# Designing a minibinder against a CheW-like domain

How can a small protein cover a surface that mixes an exposed strand edge, nonpolar side chains and charged groups? Each polar group it buries needs a partner to replace water, and each nonpolar patch needs a matching shape. Here the surface belongs to a CheW-like domain-containing protein from Nitrospirota, and the binder has 81 residues. All structures and effects on binding below are a model's estimates, with nothing measured.

Target: MTAGYLVFLLSGWLFGVPLGGALEIIPRRRSRRVPLAYSYVQGLIDYRGTIYPVFNLAQRLSLKVRDRIGFSAEEEQGGPEESMLLLEVSKNPFAIEVDRVSRMTKFDALAPSPAEAAGVDVQYIKGLAYEQNDEIIILDFERLFFHGS

Starting binder: KEIIIEPPSNWKENIKGGYVPRIRVGREFTEEELEEFVELFEEYVEKLEEKTEGIEDEEEIREKMREVFEEFKEKVEELVE

Backbone model:
């Protein structure tokens, strides 16, 4: 079964989120800080009457910046605006800041992940996808942000 | 006017200030309303910590959290009314 994904760049790594959980792509906006939240909660925003917690995905993952050798020149030539993805997973709306939204694509199946990819523990990874020499990491956002079982 | 204010799905995790309720008001907040909402949210987080401090019984903790959440919900409903 082919599934659709929104692919985005963060800290030099490519990640994917299923299209069914991708609500909107908007320009980054300033969030209102909230004290005493999880360390990865940047703040809150209101977008069209829904409150979205803004999560720092790079911090949640302890993500190291990847050298950009091997990425397409589109990243440089596109001079893209940094974006915010509005997502919904398990009825929980949230937002993440990304370096760039890359593309929408489809994969027939995900490959199994090694014990970690991009320094991310496999428990947070649904699988890997490969496209045009790109490795795309499909994260388990529910486990990352909404429960620890 | 559809107002939805529900506890977060990770309600059972006992972490300070990490609970962000699911809130949908059906219209965009004004800047003044959003500022007031943030103040209410800060109070909610502080009360969660205060009312559960020193309590080890999980059922009692959940009961206090529910009480704090319901008070917060009422204040948000009044704010956006």
């Amino acid at each position: 079964m082919t599934a659709g994904y929104l692919v985005f760049l963060l800290s030099g790594w490519l990640f994917g989120v299923p299209l069914g959980g991708a609500l909107e792509i908007i320009p980054r906006r300033r969030s209102r800080r909230v004290p005493l939240a999880y360390s990865y909660v940047q703040g809150l925003i209101d977008y069209r009457g829904t409150i979205y917690p803004v999560f720092n995905l790079a911090q949640r993952l302890s993500l190291k910046v990847r050298d950009r050798i091997g990425f397409s020149a589109e990243e440089e030539q596109g001079g893209p605006e940094e974006s915010m993805l509005l997502l919904e997973v398990s009825k929980n709306p949230f937002a993440i800041e990304v370096d760039r939204v890359s593309r929408m694509t489809k994969f027939d199946a995900l490959a199994p992940s090694p014990a970690e990819a991009a320094g991310v523990d496999v428990q947070y990874i649904k699988g890997l996808a490969y496209e045009q020499n790109d490795e795309i990491i499909i994260l388990d956002f529910e486990r990352l942000f909404f429960h620890g079982s | 006017k559809e107002i939805i204010i529900e506890p977060p799905s990770n309600w059972k995790e006992n972490i300070k200030g990490g609970y962000v309720p699911r809130i949908r008001v059906g219209r965009e907040f004004t800047e003044e309303e959003l500022e007031e909402f943030v103040e209410l949210f800060e109070e909610y987080v502080e009360k969660l910590e205060e009312k559960t401090e020193g309590i080890e019984d999980e059922e009692e903790i959940r009961e206090k959290m529910r009480e704090v959440f319901e008070e917060f919900k009422e204040k948000v409903e009044e704010l956006v009314e």

Initially, binder I23 and V25 pair through their backbones with target I51 and G49. The binder's first helix lies along target R32 to L36 and L44, while an earlier loop reaches target N92 and F146.

Mutations always refer to the binder. Each design is compared with the working design, the best so far, and its mutations carry forward only if it scores higher.

## The helix and the loop before the strand

Q: What does E31K+E42D do to the starting binder?

A: It is predicted to be strongly deleterious. Binder E31 forms a salt bridge with target R32, and binder E42 rests against target P35. Lysine puts like charges together and aspartate shortens the reach, but the model finds no reliable placement for the variant, so neither explanation can be checked.

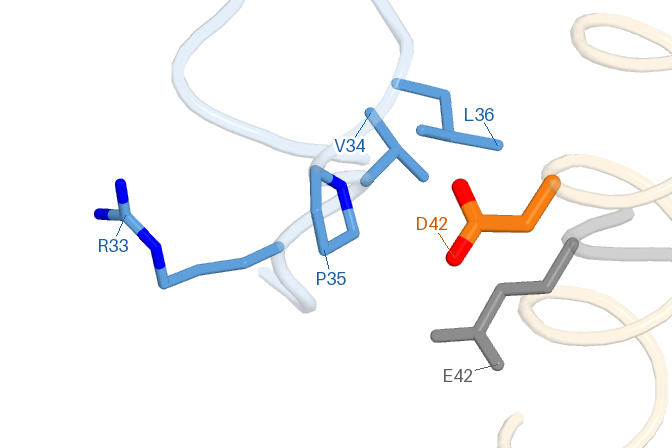
E42D near target R33, V34, P35 and L36, with the old side chain gray, the new one orange and target residues blue. Dashes in these pictures mark polar contacts in a single prediction; only those that persist from model to model count as bonds in the text.

Q: How does G18N+L34M compare?

A: It scores above the start and becomes the working design. Binder G18 only grazes target A37 and Y38, whereas asparagine meets target F146. At binder position 34, leucine touches target R32 and D46; flexible methionine keeps R32 and reaches target L44, I45 and I51. Binder E28 also no longer sits near the like-charged target D46. Either mutation could be responsible.

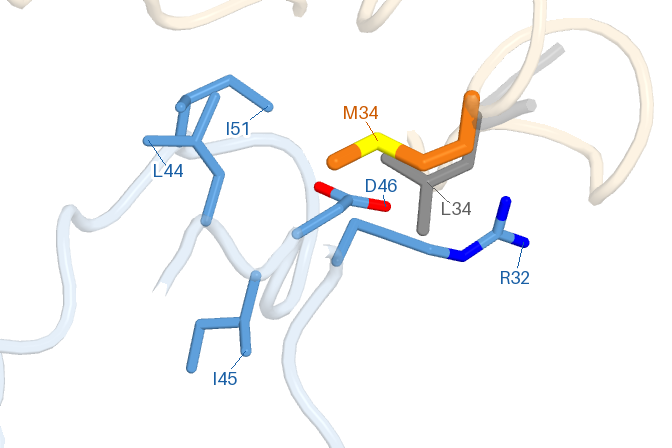
L34M beside target R32, L44, I45, D46 and I51.

Q: What follows from N18G+V38A?

A: The predicted effect is negative. Glycine gives up the loop's contact with target F146, and alanine in the helix loses valine's contact with target R32. Both side chains shrink, probably leaving less surface covered.

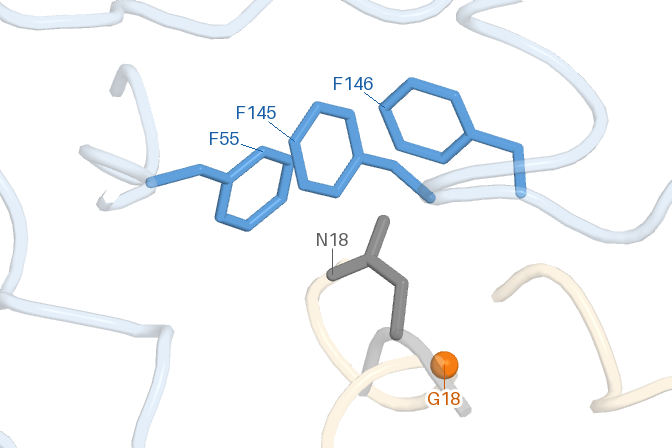
N18G near target F55, F145 and F146.

Q: What about G17R+R22Y?

A: This design is less likely to bind, by the model. Binder G17 hydrogen-bonds through its backbone to target Y38, while arginine merely brushes target K91. In the strand, tyrosine trades R22's contact with target P93 for target P53, F55 and F146, plus a backbone bond to target Y38. The binder docks differently, so these are not simple additions to the old interface.

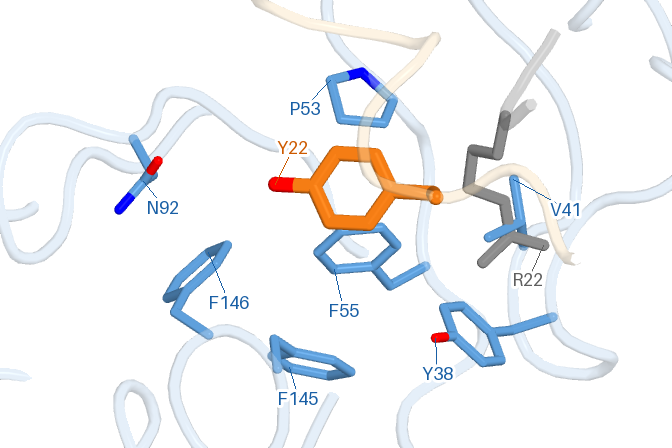
R22Y near target Y38, P53, F55 and F146, with the old binder laid onto the new pose.

## The helix face and the strand

Q: How does F37D+E42D fare?

A: It scores far below the working design. Binder F37 covers target L44 and I51, a nonpolar patch where a carboxylate would be costly to bury. However, no dependable pose emerges, and shortening binder E42 beside target P35 may also contribute.

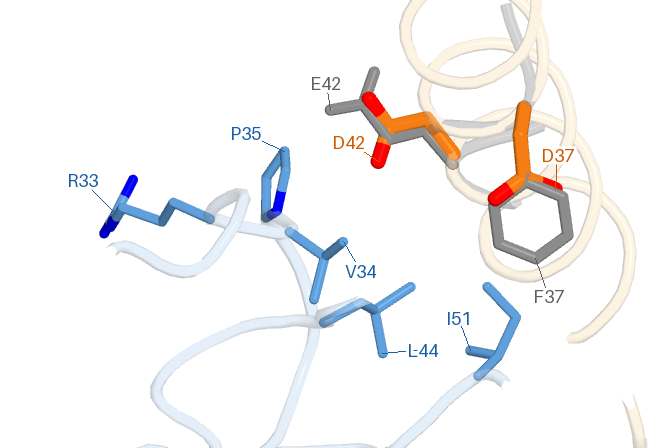
F37D+E42D laid onto the earlier design's pose, near target V34, P35, L44 and I51.

Q: What is the effect of M34Q+E49K?

A: The predicted effect is strongly negative. Glutamine, similar in length to methionine but polar, loses target L44, I45 and I51 and only skims target R32. Binder F37 also loses target I51. Binder position 49 hardly meets target L36 with either charge, making position 34 the likelier cause.

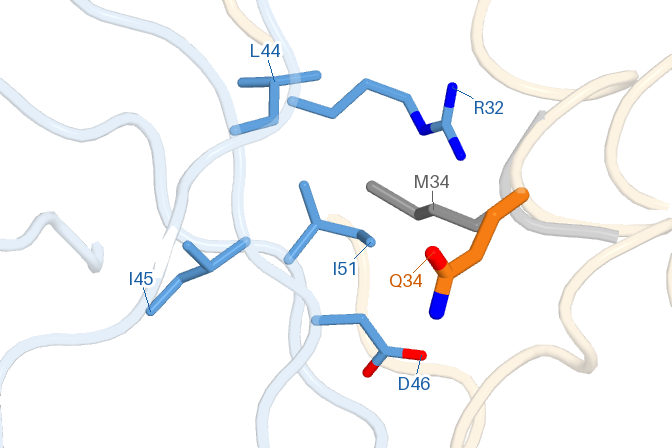
M34Q beside target R32, L44, I45 and I51.

Q: Where does I23V+E35D land?

A: It is predicted to be beneficial and becomes the working design. Valine, well suited to strands, preserves isoleucine's backbone pairing and side-chain contact with target I51. Binder E35 scarcely reaches target R32, yet the shorter aspartate forms a salt bridge with it. Binder Y19 and E42 also gain hydrogen bonds to the backbones of target Y38 and L36, respectively. The bridge is a plausible contributor, though it is not tested alone.

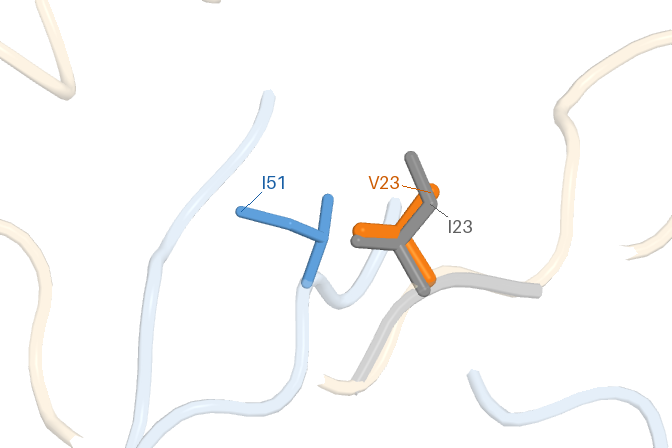
I23V next to target I51.

Q: What happens with Y19N+M34E?

A: The model makes it much less likely to bind. Binder Y19 lies against target A37 and Y38 and bonds to the latter's backbone; asparagine keeps only a faint touch on A37. Glutamate gains a salt bridge with target R32 but abandons methionine's contacts with target L44, I45 and I51. The new charge pair apparently cannot repay the combined losses.

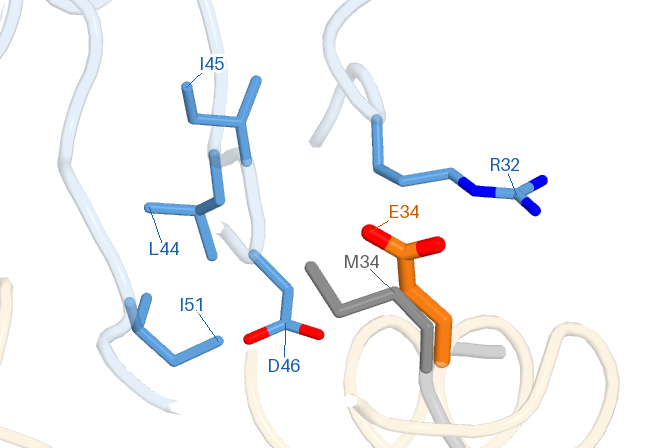
M34E beside target R32, L44, D46 and I51.

Q: What does F37M+F41L do?

A: It scores below the working design. Methionine loses F37's contact with target L44 and only grazes target I51. Leucine keeps target L44 but loses F41's reach to target V34. Both remain nonpolar, which suggests that the size and shape of at least one ring matter.

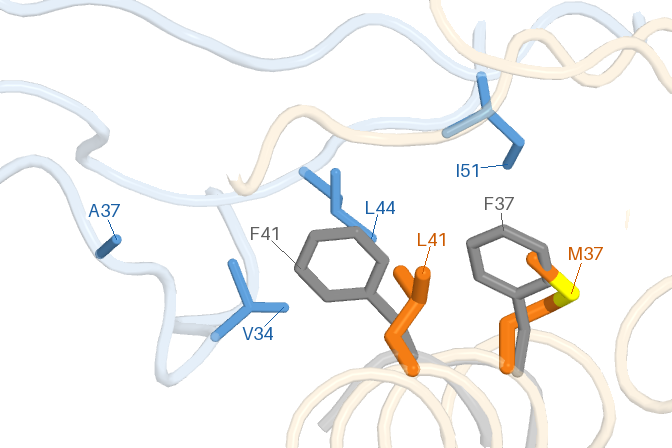
F37M+F41L near target V34, A37, L44 and I51.

## The loops and the helix surface

Q: How does S9W+F29Y compare?

A: It is predicted to be strongly deleterious. Tryptophan still touches target N92 but loses serine's hydrogen bonds to it, and binder N14, N18 and Y19 lose contacts too. Tyrosine retains F29's contacts with target D46 and I51 and adds target G49. Disruption of the early loop by the bulky tryptophan therefore seems the likelier explanation.

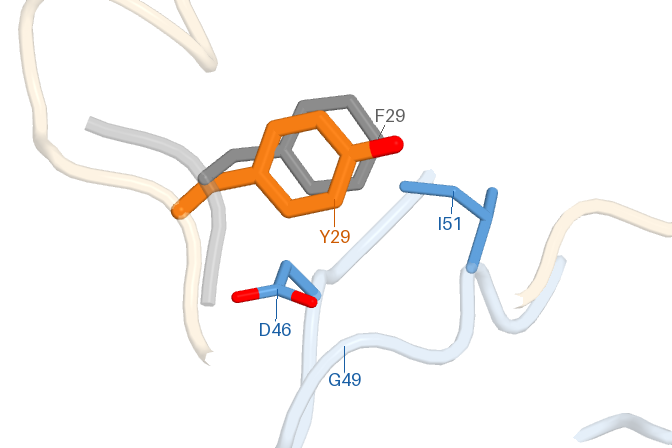
F29Y beside target D46, G49 and I51.

Q: And R27K+E31F?

A: The predicted effect is negative. Binder position 27 stays positive and only lightly touches target R48 and G49. Phenylalanine removes E31's salt bridge with target R32, offering little contact in return. Hydrogen bonds from binder Y19 and E42 also disappear, so the bridge may be only part of the cost.

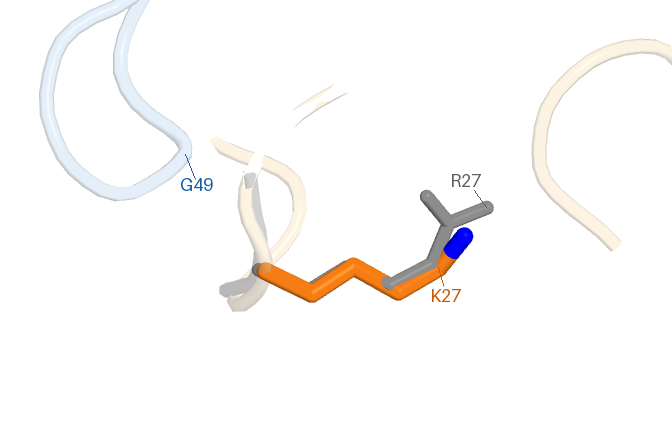
R27K near target G49.

Q: What comes of E28Y+F37E?

A: It scores far below the working design. Tyrosine keeps E28's contact with target R48 and adds target Y47, but glutamate leaves F37's patch on target L44 and I51 without making a stable contact elsewhere. Several early-loop contacts also vanish. Together with F37D, this suggests that binder position 37 tolerates acids poorly.

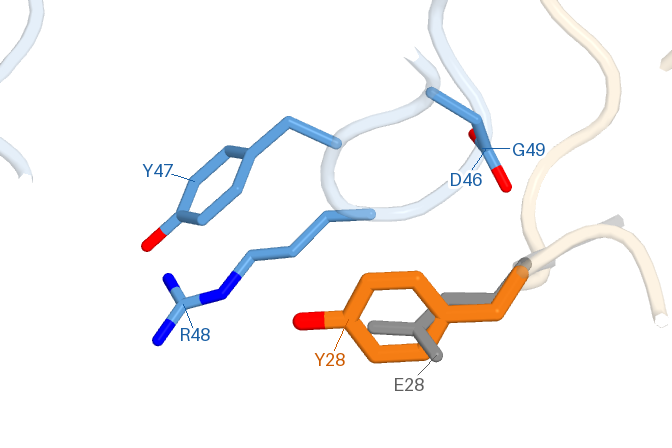
E28Y near target D46, Y47, R48 and G49.

Q: What does E13M+E46K change?

A: It is less likely to bind, by the model. Binder position 13 has no lasting target contact in either form, and binder position 46 just brushes target L36 in both. Binder N14 and E42 lose contacts, but the mutated residues' own contacts do not explain the result.

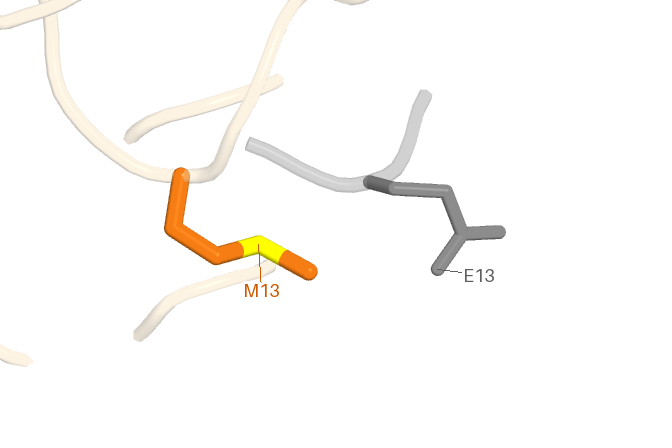
E13M, with the old binder laid onto the new pose and no target residue close enough to draw.

## The positions flanking the strand

Q: How does V20F+F29W fare?

A: The predicted effect is positive, and this becomes the working design. Binder V20 touches target P53 alone, whereas phenylalanine also reaches target Y38, V41, F55 and F146, a largely aromatic pocket. Tryptophan preserves F29's contacts with target D46 and I51 and adds a hydrogen bond to the backbone of target G49, which its ring NH can supply. Some early-loop contacts are lost, although binder N18 gains a bond to target N92. Both larger rings may help.

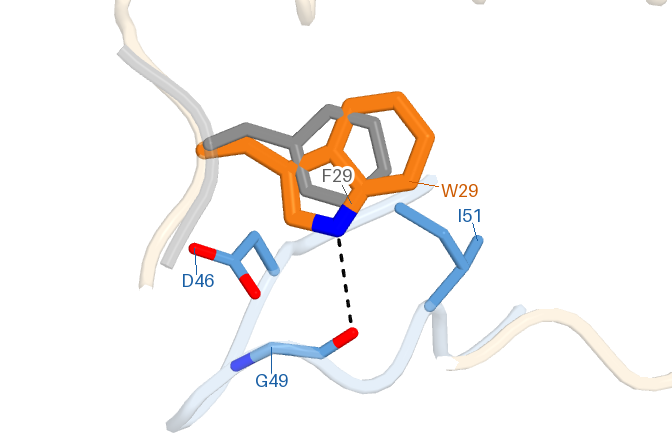
F29W beside target D46, G49 and I51.

Q: What follows from N18S+F20N?

A: It scores below the working design. Serine keeps target F146 but loses N18's hydrogen bond to target N92. At binder position 20, asparagine retains only target P53 and F55, presumably being too small and polar for the pocket.

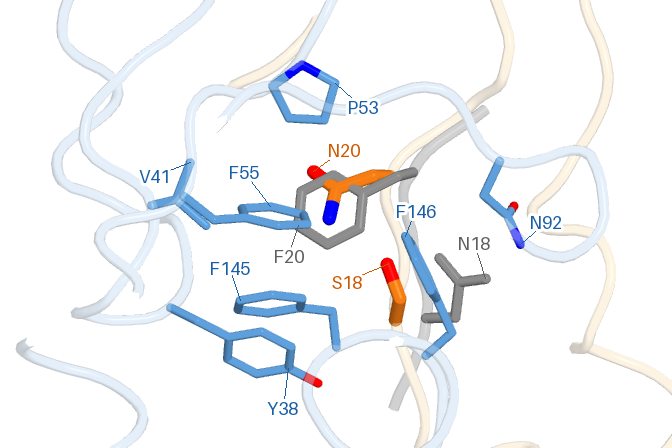
N18S+F20N near target Y38, P53, F55, N92 and F146.

Q: What is the result of M34E+E42D?

A: It is predicted to be strongly deleterious. Glutamate again bridges to target R32, but loses target I45 and I51 and sits near the negative target D46. Aspartate preserves E42's contacts with target V34 and L36, including the hydrogen bond. This points toward M34E, although every design containing E42D also scores poorly.

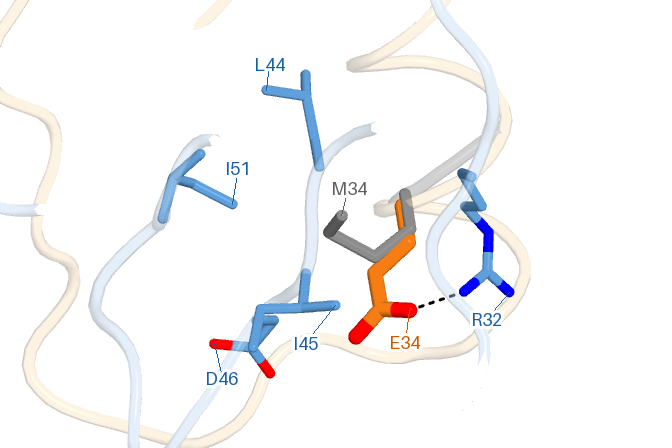
M34E near target R32, I45, D46 and I51.

Q: How does N14Q+F20L compare?

A: The predicted effect is negative. Binder position 14 stays peripheral, shifting its faint contact from target F146 and H147 to target G148. Leucine keeps target P53 and F55 but loses the ring's reach to target Y38, V41 and F146, and binder N18 loses its bond to target N92. Nonpolar character alone seems insufficient at position 20.

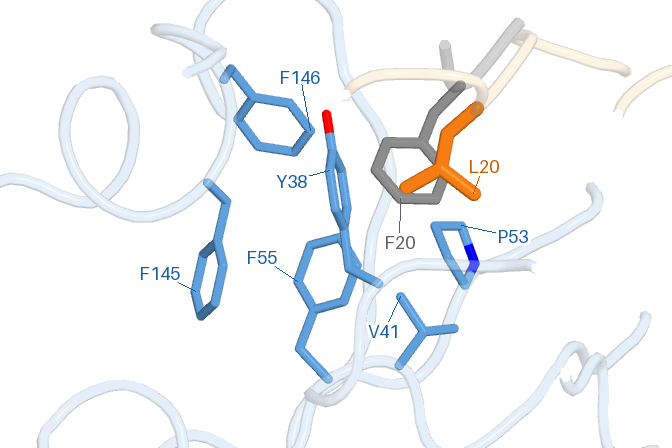
F20L near target Y38, V41, P53, F55 and F146.

## The edges of the interface

Q: What does E28M+E46I do?

A: It is predicted to be neutral, and the working design stays. Methionine, like glutamate, only skims target D46, R48 and G49. Isoleucine touches target L36 just as binder E46 does. These charges appear to contribute little here.

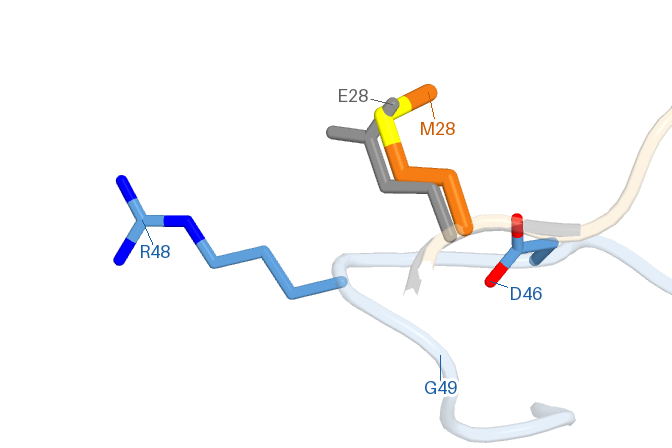
E28M near target D46, R48 and G49.

Q: What about G17F+R24Q?

A: It scores below the working design. Phenylalanine keeps the backbone bond to target Y38 and leans on that residue, but loses glycine's backbone pairing with target G148. Binder N10 also loses its bond to target F146. Glutamine touches target T50 as arginine does. As with G17R, a large side chain may disturb a loop shape that glycine permits, though neither mutation is isolated.

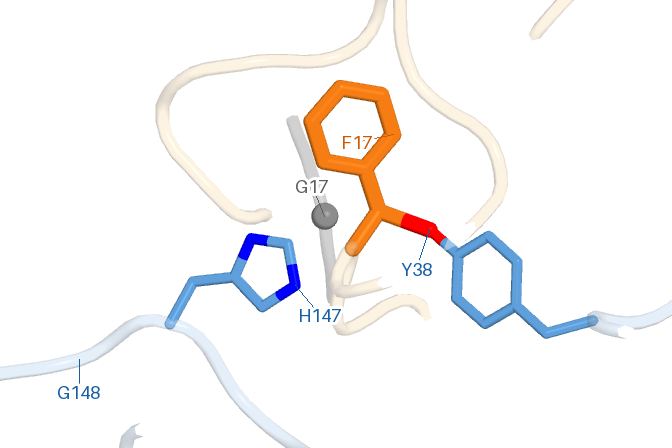
G17F near target Y38, H147 and G148.

## What the target wants from a binder

The best design combines G18N+L34M, I23V+E35D and V20F+F29W. It scores far above the start, with a confidently predicted interface.

Final binder: KEIIIEPPSNWKENIKGNYFPRVRVGREWTEEEMDEFVELFEEYVEKLEEKTEGIEDEEEIREKMREVFEEFKEKVEELVE

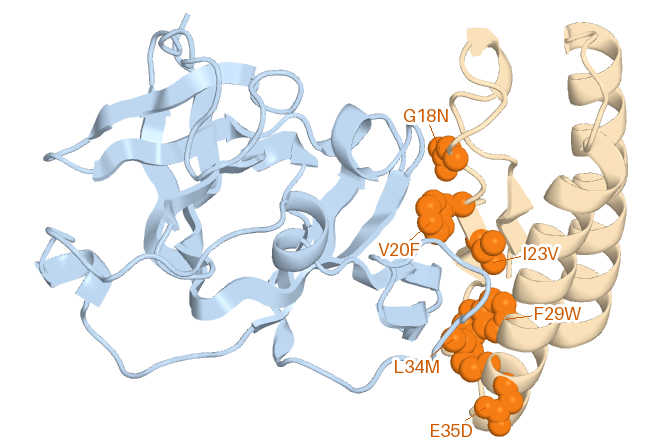
The final complex, with the target pale blue, the binder pale orange and side chains that differ from the start as orange spheres.

Because the mutations come in pairs, single-position preferences remain inferences. The predictions favor a binder strand whose V23 and V25 pair with target I51 and G49, flanked by large rings: binder F20 in the pocket around target P53 and F55, and binder W29 beside target G49. On the helix, they favor nonpolar M34, F37 and F41 over the target surface formed by V34, L44, I45 and I51, with acidic E31 and D35 facing target R32 and binder E42 bonding to target L36.

In the binder's early loop, they favor small, polar S9 and N18 near target N92, glycine at 17 and tyrosine at 19. Binder positions 28 and 46 appear more tolerant, although the design with lysine at 46 scores lower. The predictions argue against polar or acidic residues at 34, acids at 37, smaller side chains at 20, bulk at 9 or 17, and removing the negative charge at 31.